User: The target is a SnoaL-like domain-containing protein from an unclassified Rhodococcus.

Target sequence: MMTVPSSVTRLEAAINSHNAEEIAACFSLDYVSEVPQYPVRNFIGRETVERNWTKLLARTPDLRARVLRSAINGGEVWSEWEMEGSTTDGAPAVIAGPVIWRTDADGLISWARFYLDPVTSDPTPLP

Starting nanobody, numbered sequentially: EVQLVESGGGLVQAGGSLRLSCVASGISVRTSALAWYRQPPGNERDWVATILLGLTGYADSVKGRFTVSRDNAKNTLYLQMNSLEPEDTATYYCWDPRRNIWGQGTLVTVSS

The two are predicted to dock like this:
């Protein structure tokens, strides 16, 4: 499939505009966000999308996002993301991973599972 | 197969209280995001409340009056509705946002 779903292109553009309100506008009022590996990051509601992205954009003012690939499976949209930039102290910041979501009848993201994580150059190798 | 079955609707006077139930099968209410929606007569479905693990969220129109909860042993989601108003009249639905599965609904009528 060569066509990128419109919810994916809209969110990518909103992130790259560095406007947390535009990012939040891609999500429904009742949005449910799941982060399966870090459940403490779960949240409900568009307001929290805006709050979280405001913090991230302030911390990483040069953040750029790219969608590497996407697919539709039934009613789900799957996409693979990379985001990169620098923190305000100059350290590199890279985030990568897939995201799975559904859109509502208005095309807004109403439910998602986020598997984004920082890319690390951890000097301790895994076993 | 996932099923959601609502019950507990009925006729209630303004100012009264009612508790709705949504019995789930094929999923666990303990670990699943589940929501209540309502559809007033002749209108679109409106979000009411959501529960996910220890988190709850509410629409502004119901905050302070409605409480969503669950009983993990009975695999049941509840909506406690207090201080009911005629504007709360609707068919109430239970919804699994991850799977996009809806119950059949239960009618609540609030008379003035």
């Amino acid at each position: 499939m060569m066509t990128v779903p419109s919810s994916v292109t809209r969110l990518e553009a909103a992130i790259n505009s560095h406007n947390a309100e535009e990012i939040a506008a891609c999500f429904s009022l009742d949005y449910v966000s799941e982060v399966p590996q870090y459940p403490v990051r779960n949240f409900i509601g568009r307001e929290t999308v805006e709050r979280n992205w405001t913090k991230l954009l302030a911390r990483t003012p040069d953040l750029r996002a790219r969608v590497l690939r996407s697919a539709i499976n039934g009613g789900e949209v799957w996409s693979e993301w990379e985001m990169e930039g620098s923190t305000t102290d100059g350290a590199p910041a890279v985030i990568a991973g897939p995201v799975i979501w559904r859109t509502d009848a208005d095309g807004l993201i109403s439910w998602a599972r986020f598997y984004l994580d920082p890319v690390t150059s951890d000097p301790t190798p895994l076993p | 197969e996932v099923q959601l079955v609502e019950s507990g609707g009925g006729l209630v006077q303004a100012g009264g209280s009612l508790r709705l139930s949504c019995v789930a099968s094929g999923i666990s209410v303990r670990t699943s995001a589940l929501a209540w929606y309502r559809q007033p007569p002749g209108n679109e479905r409106d979000w009411v409340a959501t529960i996910l693990l220890g988190l709850t969220g509410y629409a502004d129109s119901v905050k302070g009056r409605f409480t969503v909860s669950r009983d993990n042993a009975k695999n049941t989601l509840y909506l406690q509705m207090n201080s009911l108003e005629p504007e709360d009249t609707a068919t109430y639905y239970c919804w699994d946002p991850r799977r996009n599965i809806w119950g059949q609904g239960t009618l609540v009528t609030v008379s003035s």

Reply: All structures and effects on binding here are computed estimates, and none has been checked by experiment.

User: In the nanobody's CDR2, G57 only grazes target I44. What does G57→K do?

Reply: Predicted affinity is about the same, so the starting design remains the template, the design each new variant is built on. K57 rests against target I44 and hydrogen-bonds to its backbone. Nearby, binder L52 and L53 gain contacts while L55 loses target N42, so gains and losses may cancel.

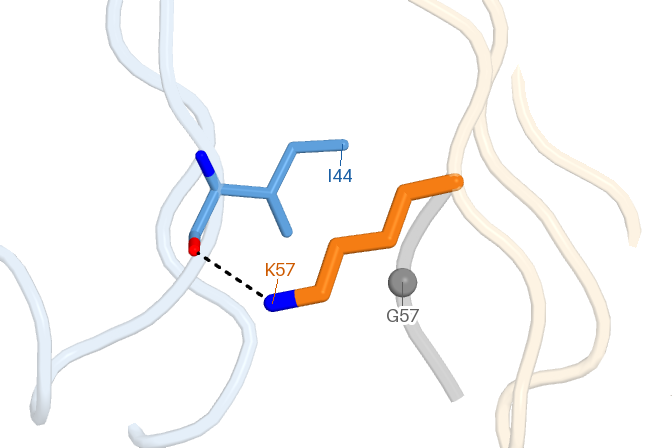
G57→K beside target I44, with the old side chain gray, the new one orange and target residues blue. Only one of the repeated predictions is pictured each time, with dashes for its possible hydrogen bonds; the discussion ignores those that don't recur across predictions.

User: N100, in CDR3, lies against target R102. What about N100→Q?

Reply: This variant is expected to be a much stronger binder and becomes the template. Q100 keeps that packing and adds hydrogen bonds to target R102 and the backbone of T103. One extra methylene probably brings the same amide group within reach of both partners.

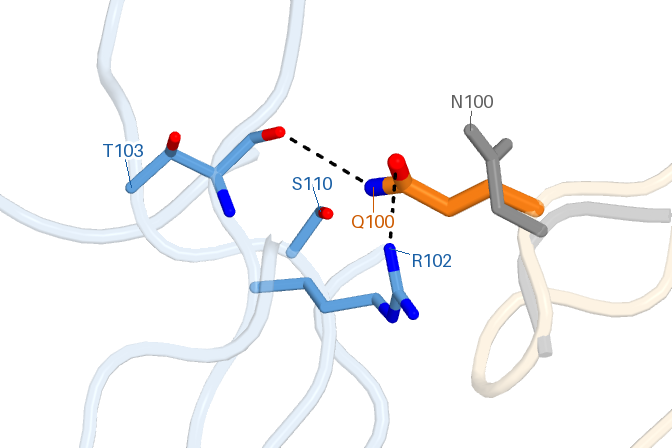
N100→Q with target R102, T103 and S110.

User: In CDR2, L52 touches target E34 and N42, and L55 also touches N42. How does L52→Y/L55→R fare?

Reply: Predicted affinity is much lower, and the variant has no reliable modeled position on the target. Both leucines give way to larger, more polar residues, which may fit this patch poorly, but their effects cannot be separated.

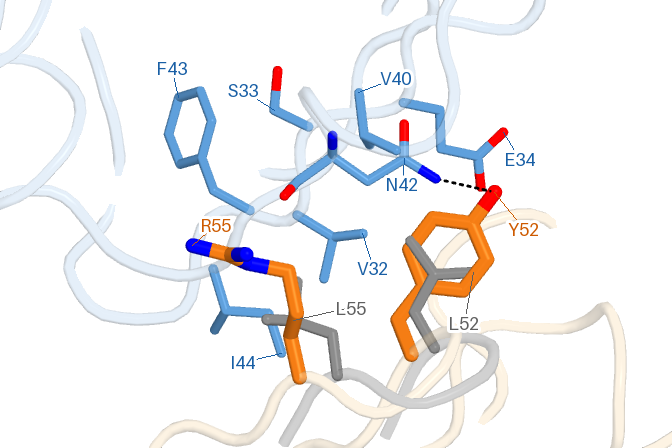
L52→Y/L55→R near target E34, N42 and I44.

User: In CDR3, P97 brushes target V32, R102 and W111. R98 lies against target W111 and the like-charged R113, and its backbone hydrogen-bonds to R102. What happens with P97→D/R98→G?

Reply: The result is expected to be a much weaker binder, with no dependable binding geometry. Glycine removes the side chain covering target W111, and aspartate puts a charge beside nonpolar groups. Losing proline while gaining glycine may also loosen the loop.

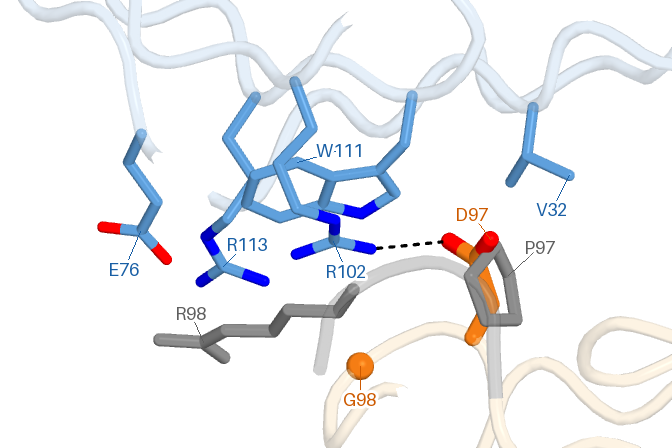
P97→D/R98→G near target V32, R102, W111 and R113.

User: And R98→Y/Q100→D, replacing that same arginine along with the glutamine bonded to target R102 and T103?

Reply: Predicted affinity falls sharply, and the model cannot place the nanobody with confidence. Aspartate might seem a natural partner for target R102, but it is shorter than glutamine and lacks its hydrogen-bond donor. The tyrosine could equally be responsible.

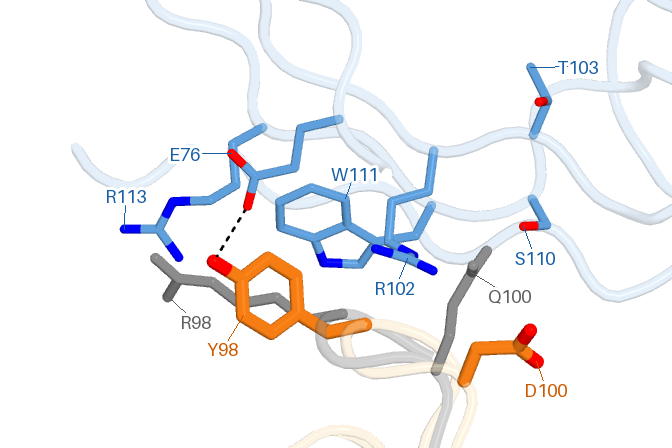
R98→Y/Q100→D near target R102, T103, W111 and R113.

User: T50, in CDR2, sits against target I44. What is the effect of T50→L?

Reply: It is expected to make a much weaker binder, and no convincing complex emerges. Leucine suits an isoleucine partner chemically, so the likelier difficulty is space: threonine may already fill the room available.

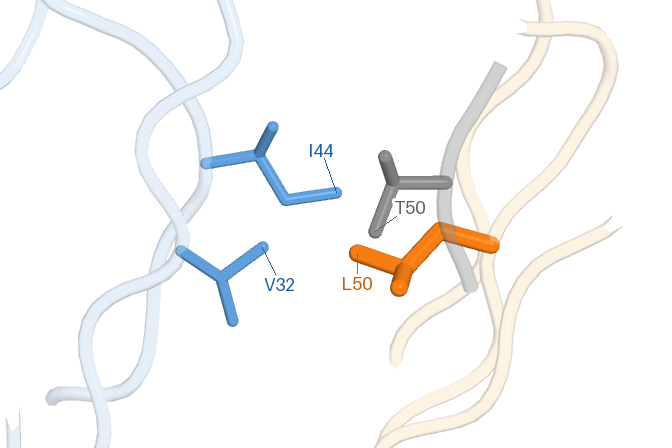
T50→L with target V32 and I44.

User: In CDR2, L53 has only glancing contact with target P39 and N42, as G57 does with I44. What about L53→D/G57→M?

Reply: Predicted affinity is higher, and this becomes the template. D53 hydrogen-bonds to target N42, while M57 lies across I44 and G45. Binder A33 also gains contact with target V32, and L52 with I44. A polar partner for the asparagine and nonpolar cover for the isoleucine both make sense, though neither is tested alone.

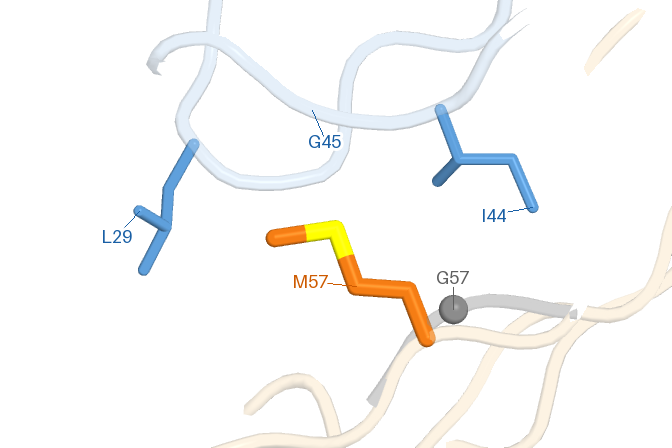
G57→M with target L29, I44 and G45.

User: A33, in CDR1, now touches target V32, and R98 still lies on target W111 and R113. How does A33→G/R98→K compare?

Reply: This is expected to be a far weaker binder, and its placement is uncertain. Glycine removes the methyl group that meets target V32. Lysine keeps the charge but lacks arginine's flat guanidinium group, which can lie well against aromatic rings. Either loss could matter.

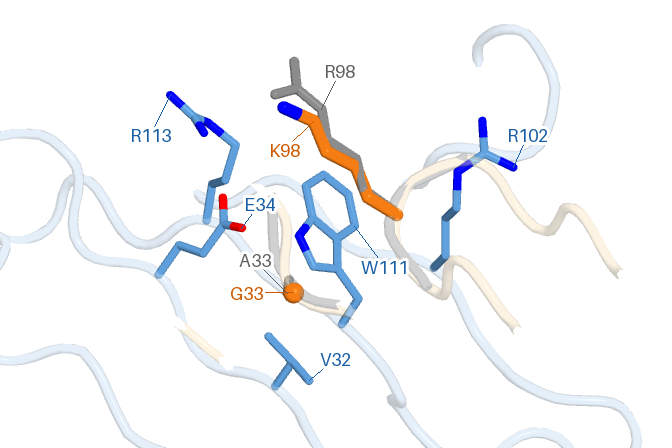
A33→G/R98→K near target V32, W111 and R113.

User: P97 lightly touches target V32, R102 and W111, and Q100 bonds to R102 and T103. What does P97→Q/Q100→S give?

Reply: Lower predicted affinity. Q97 meets target V32 and hydrogen-bonds to the backbones of D30 and S110, and binder R98 trades packing on target R113 for a salt bridge with E34. However, S100 keeps neither of glutamine's hydrogen bonds. That loss may outweigh the gains, consistent with length mattering at position 100.

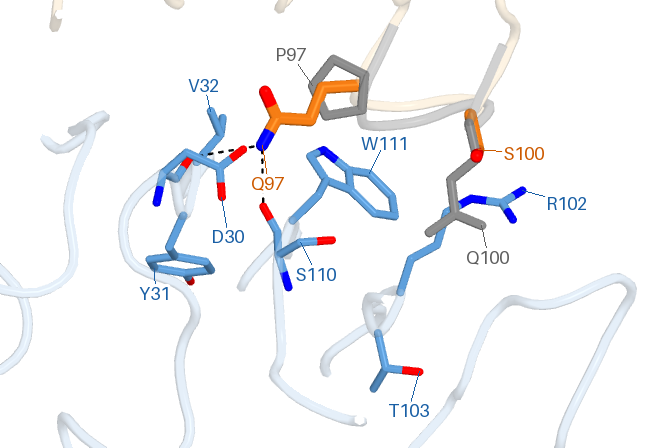
P97→Q/Q100→S with target D30, V32, R102, T103 and S110.

User: T56, in CDR2, just reaches target I44. What if T56→V/P97→S changes it together with that lightly touching proline?

Reply: The variant is expected to be a weaker binder. V56 has no consistent target contact, and S97 only skims target V32 and W111. Binder Q100 swaps its hydrogen bond with target R102 for one with S110, and R98 leaves R113. Without proline, CDR3 may settle differently, although the valine may contribute too.

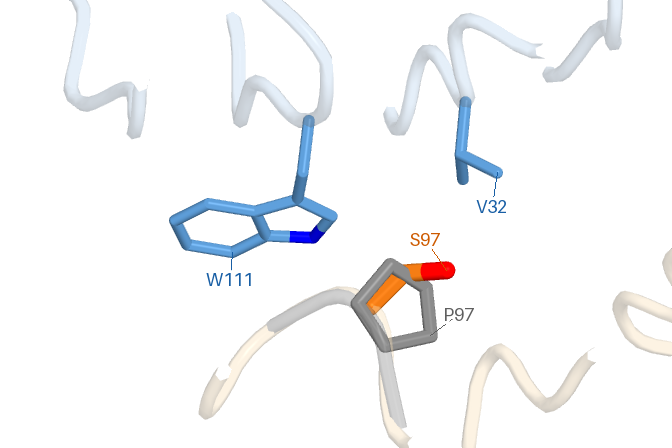
P97→S with target V32 and W111.

User: L55 rests on target N42. What about L55→T alone?

Reply: Predicted affinity is much lower. T55 loses target N42 and only grazes I44, and over in CDR3, Q100 loses its hydrogen bond to target R102. Leucine's longer nonpolar side chain seems to help seat the nanobody as a whole.

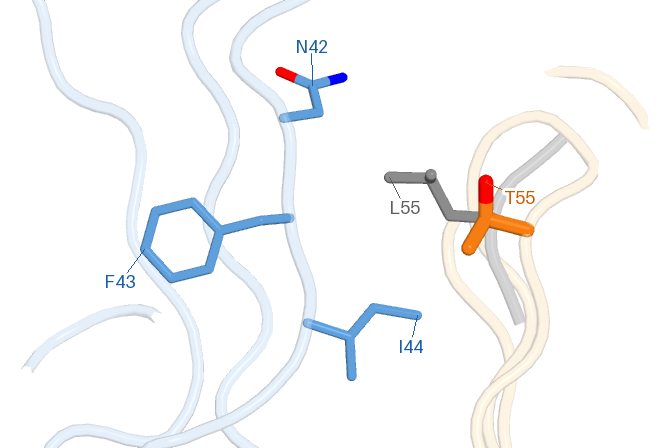
L55→T with target N42, F43 and I44.

User: L52 now contacts target E34, N42 and I44. How does L52→D do?

Reply: It is expected to be a much weaker binder, with no trustworthy modeled complex. Aspartate would remove nonpolar packing and bring a negative charge close to target E34, probably an unfavorable combination.

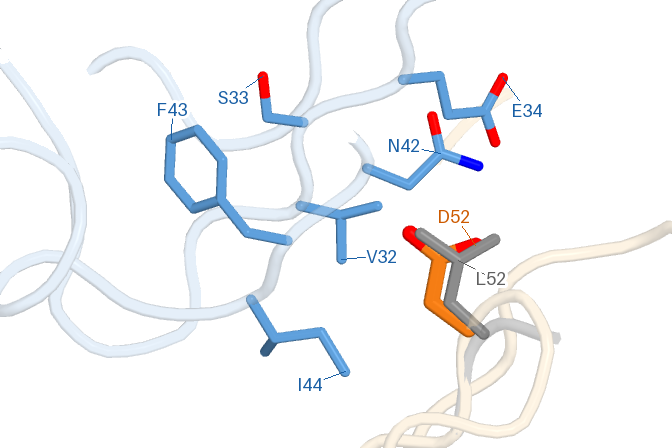
L52→D, overlaid on the earlier design's pose, near target E34, N42 and I44.

User: Back at P97, with its light contacts to target V32, R102 and W111, what does P97→R do?

Reply: Predicted affinity drops steeply. Yet R97 forms a salt bridge with target D30, bonds to the backbones of D30 and S110, and lies against V32 and W111. Binder L52 loses target I44, and R98 loses R113. The contacts do not readily explain the drop, though another positive charge near binder R98 and target R102 may be costly.

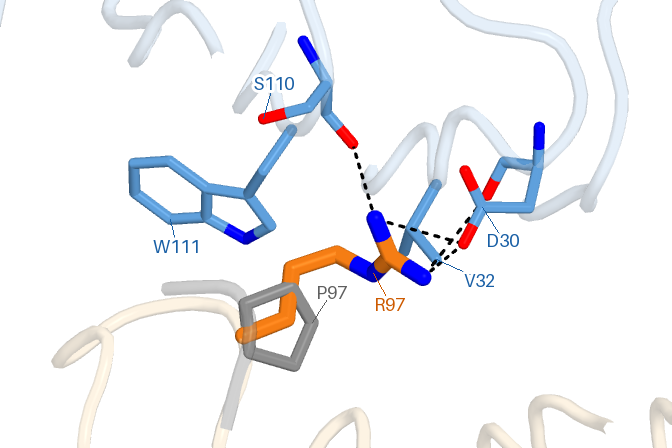
P97→R with target D30, V32, S110 and W111.

User: T31, in CDR1, has no lasting target contact, while M57 covers target I44 and G45. What about T31→D/M57→K?

Reply: A much weaker binder is expected. D31 makes no stable contact either. K57 keeps target I44 and forms a salt bridge with target E47, but loses G45. In CDR3, Q100 loses its bond to target R102, and R98 its packing on R113. Methionine may suit this surface better, since lysine was earlier no better than glycine, but D31 could share the cost.

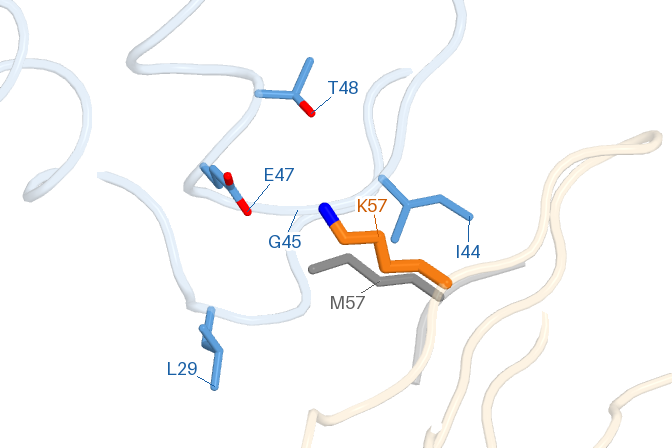
M57→K with target I44, G45 and E47.

User: How does P97→V/R98→T fare, replacing the proline near target V32 and the arginine on W111 and R113?

Reply: Its predicted affinity is far lower. V97 sits against target V32 and W111, while T98 hydrogen-bonds to E34 and keeps both W111 and the backbone bond to R102. Elsewhere, binder A33 loses target V32, L55 loses N42, and Q100 loses T103. Two β-branched residues may reshape CDR3 enough to disturb the wider fit.

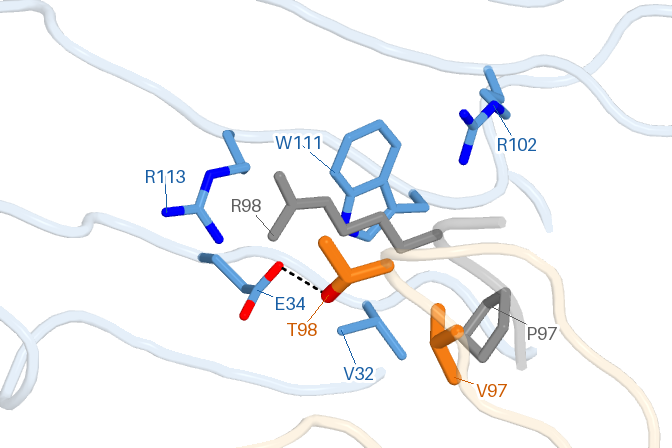
P97→V/R98→T with target V32, E34, R102 and W111.

User: T31→D/L55→K changes the threonine that stays off the target and the leucine on target N42. What is the result?

Reply: This variant is expected to be a much weaker binder. K55 hydrogen-bonds to the backbones of target V40 and N42, and D31 again finds no steady partner. Those bonds may not compensate for leucine's packing, but T31→D is never tested alone and could also be harmful.

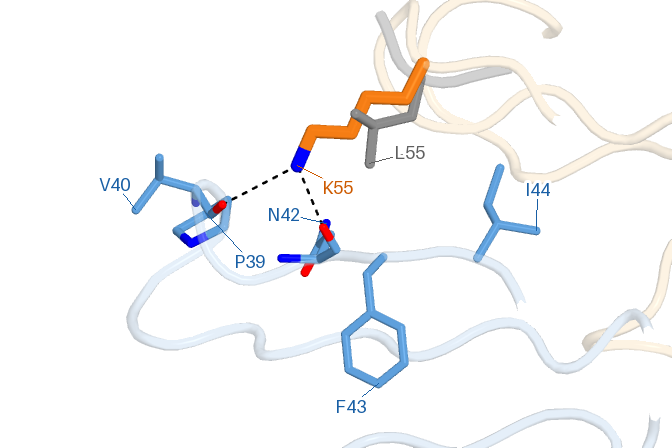
L55→K with target V40, N42 and I44.

User: L52 touches target E34, N42 and I44, and P97 skims V32, R102 and W111. What does L52→F/P97→Y do?

Reply: Predicted affinity is much higher, making this the template. F52 lies against target V32, E34 and N42. Y97 covers target D30, V32 and W111 and hydrogen-bonds to D30. Binder L55 gains target I44, and R98 exchanges packing on target R113 for a salt bridge with E76. The two rings plausibly fill space around target V32 without adding charge, though their shares are unknown. The earlier variant with tyrosine at 52 also carried L55→R, so it does not rule out a ring here.

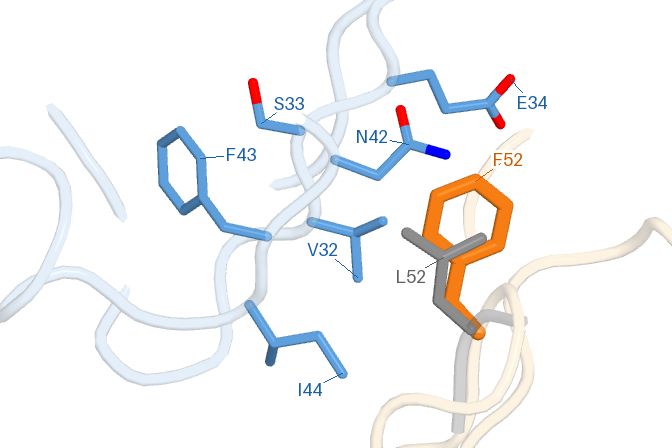
L52→F with target V32, E34, N42 and I44.

User: A33 touches target V32, and L55 now spans target N42, F43 and I44. What about A33→P/L55→I?

Reply: The variant is expected to be a weaker binder, so the template stays. P33 still meets target V32, but I55 retains only I44. Binder F52 gains target I44, and R98's salt bridge moves from target E76 to E34. Isoleucine branches closer to the backbone and may not cover what leucine does, although the proline could also play a part.

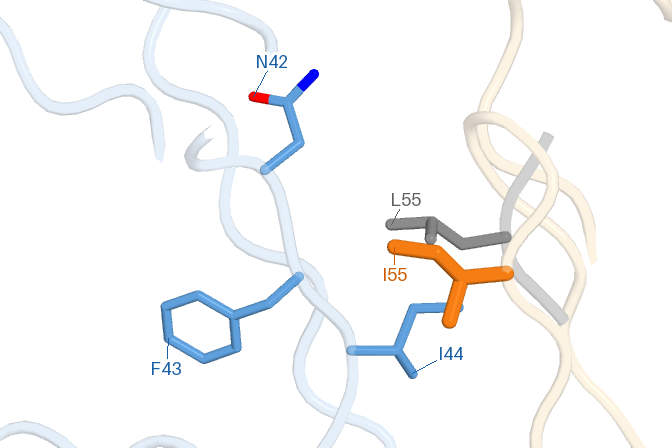
L55→I with target N42, F43 and I44.

User: Which design is best overall?

Reply: The one carrying L52→F/L53→D/G57→M/P97→Y/N100→Q. Its interface is modeled with confidence, and its predicted affinity is much higher than the starting design's.

Final sequence: EVQLVESGGGLVQAGGSLRLSCVASGISVRTSALAWYRQPPGNERDWVATIFDGLTMYADSVKGRFTVSRDNAKNTLYLQMNSLEPEDTATYYCWDYRRQIWGQGTLVTVSS

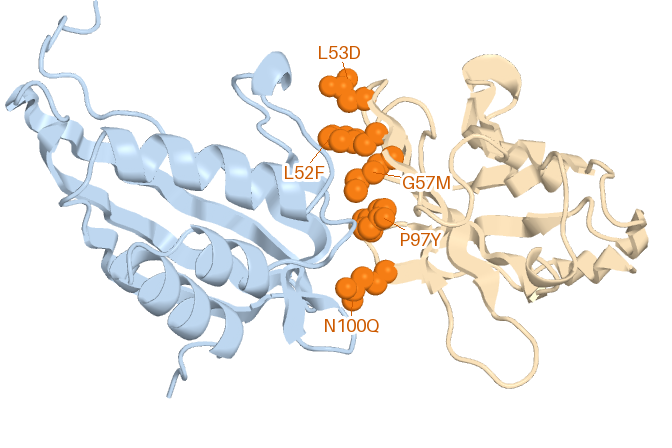
The final complex, with the target pale blue, the binder pale orange and side chains that differ from the start as orange spheres.

User: What does this target want from a binder?

Reply: The predictions favor uncharged packing around target V32 and the N42–G45 loop, supported by well-placed hydrogen bonds. In CDR2, that means compact T50, aromatic F52, leucine at 55 and flexible, nonpolar M57, with D53 bonding to target N42. Small A33 in CDR1 meets target V32, while framework Y37 and W47 engage target D30.

In CDR3, they favor Y97 over target V32 and W111 with its hydroxyl available to D30, R98 against W111 and paired with E76, and Q100 reaching R102 and T103. Glutamine at 100 is the only gain traced to a single substitution, as the others come in pairs.

The clearest things to avoid are leucine at 50, aspartate at 52, threonine at 55 and arginine at 97, each of which sharply lowers predicted affinity alone. Every variant replacing R98, shortening Q100 or carrying D31 is also predicted to be weaker, though always with a second substitution. A new salt bridge or hydrogen bond is no guarantee of a predicted gain, especially when existing contacts are lost.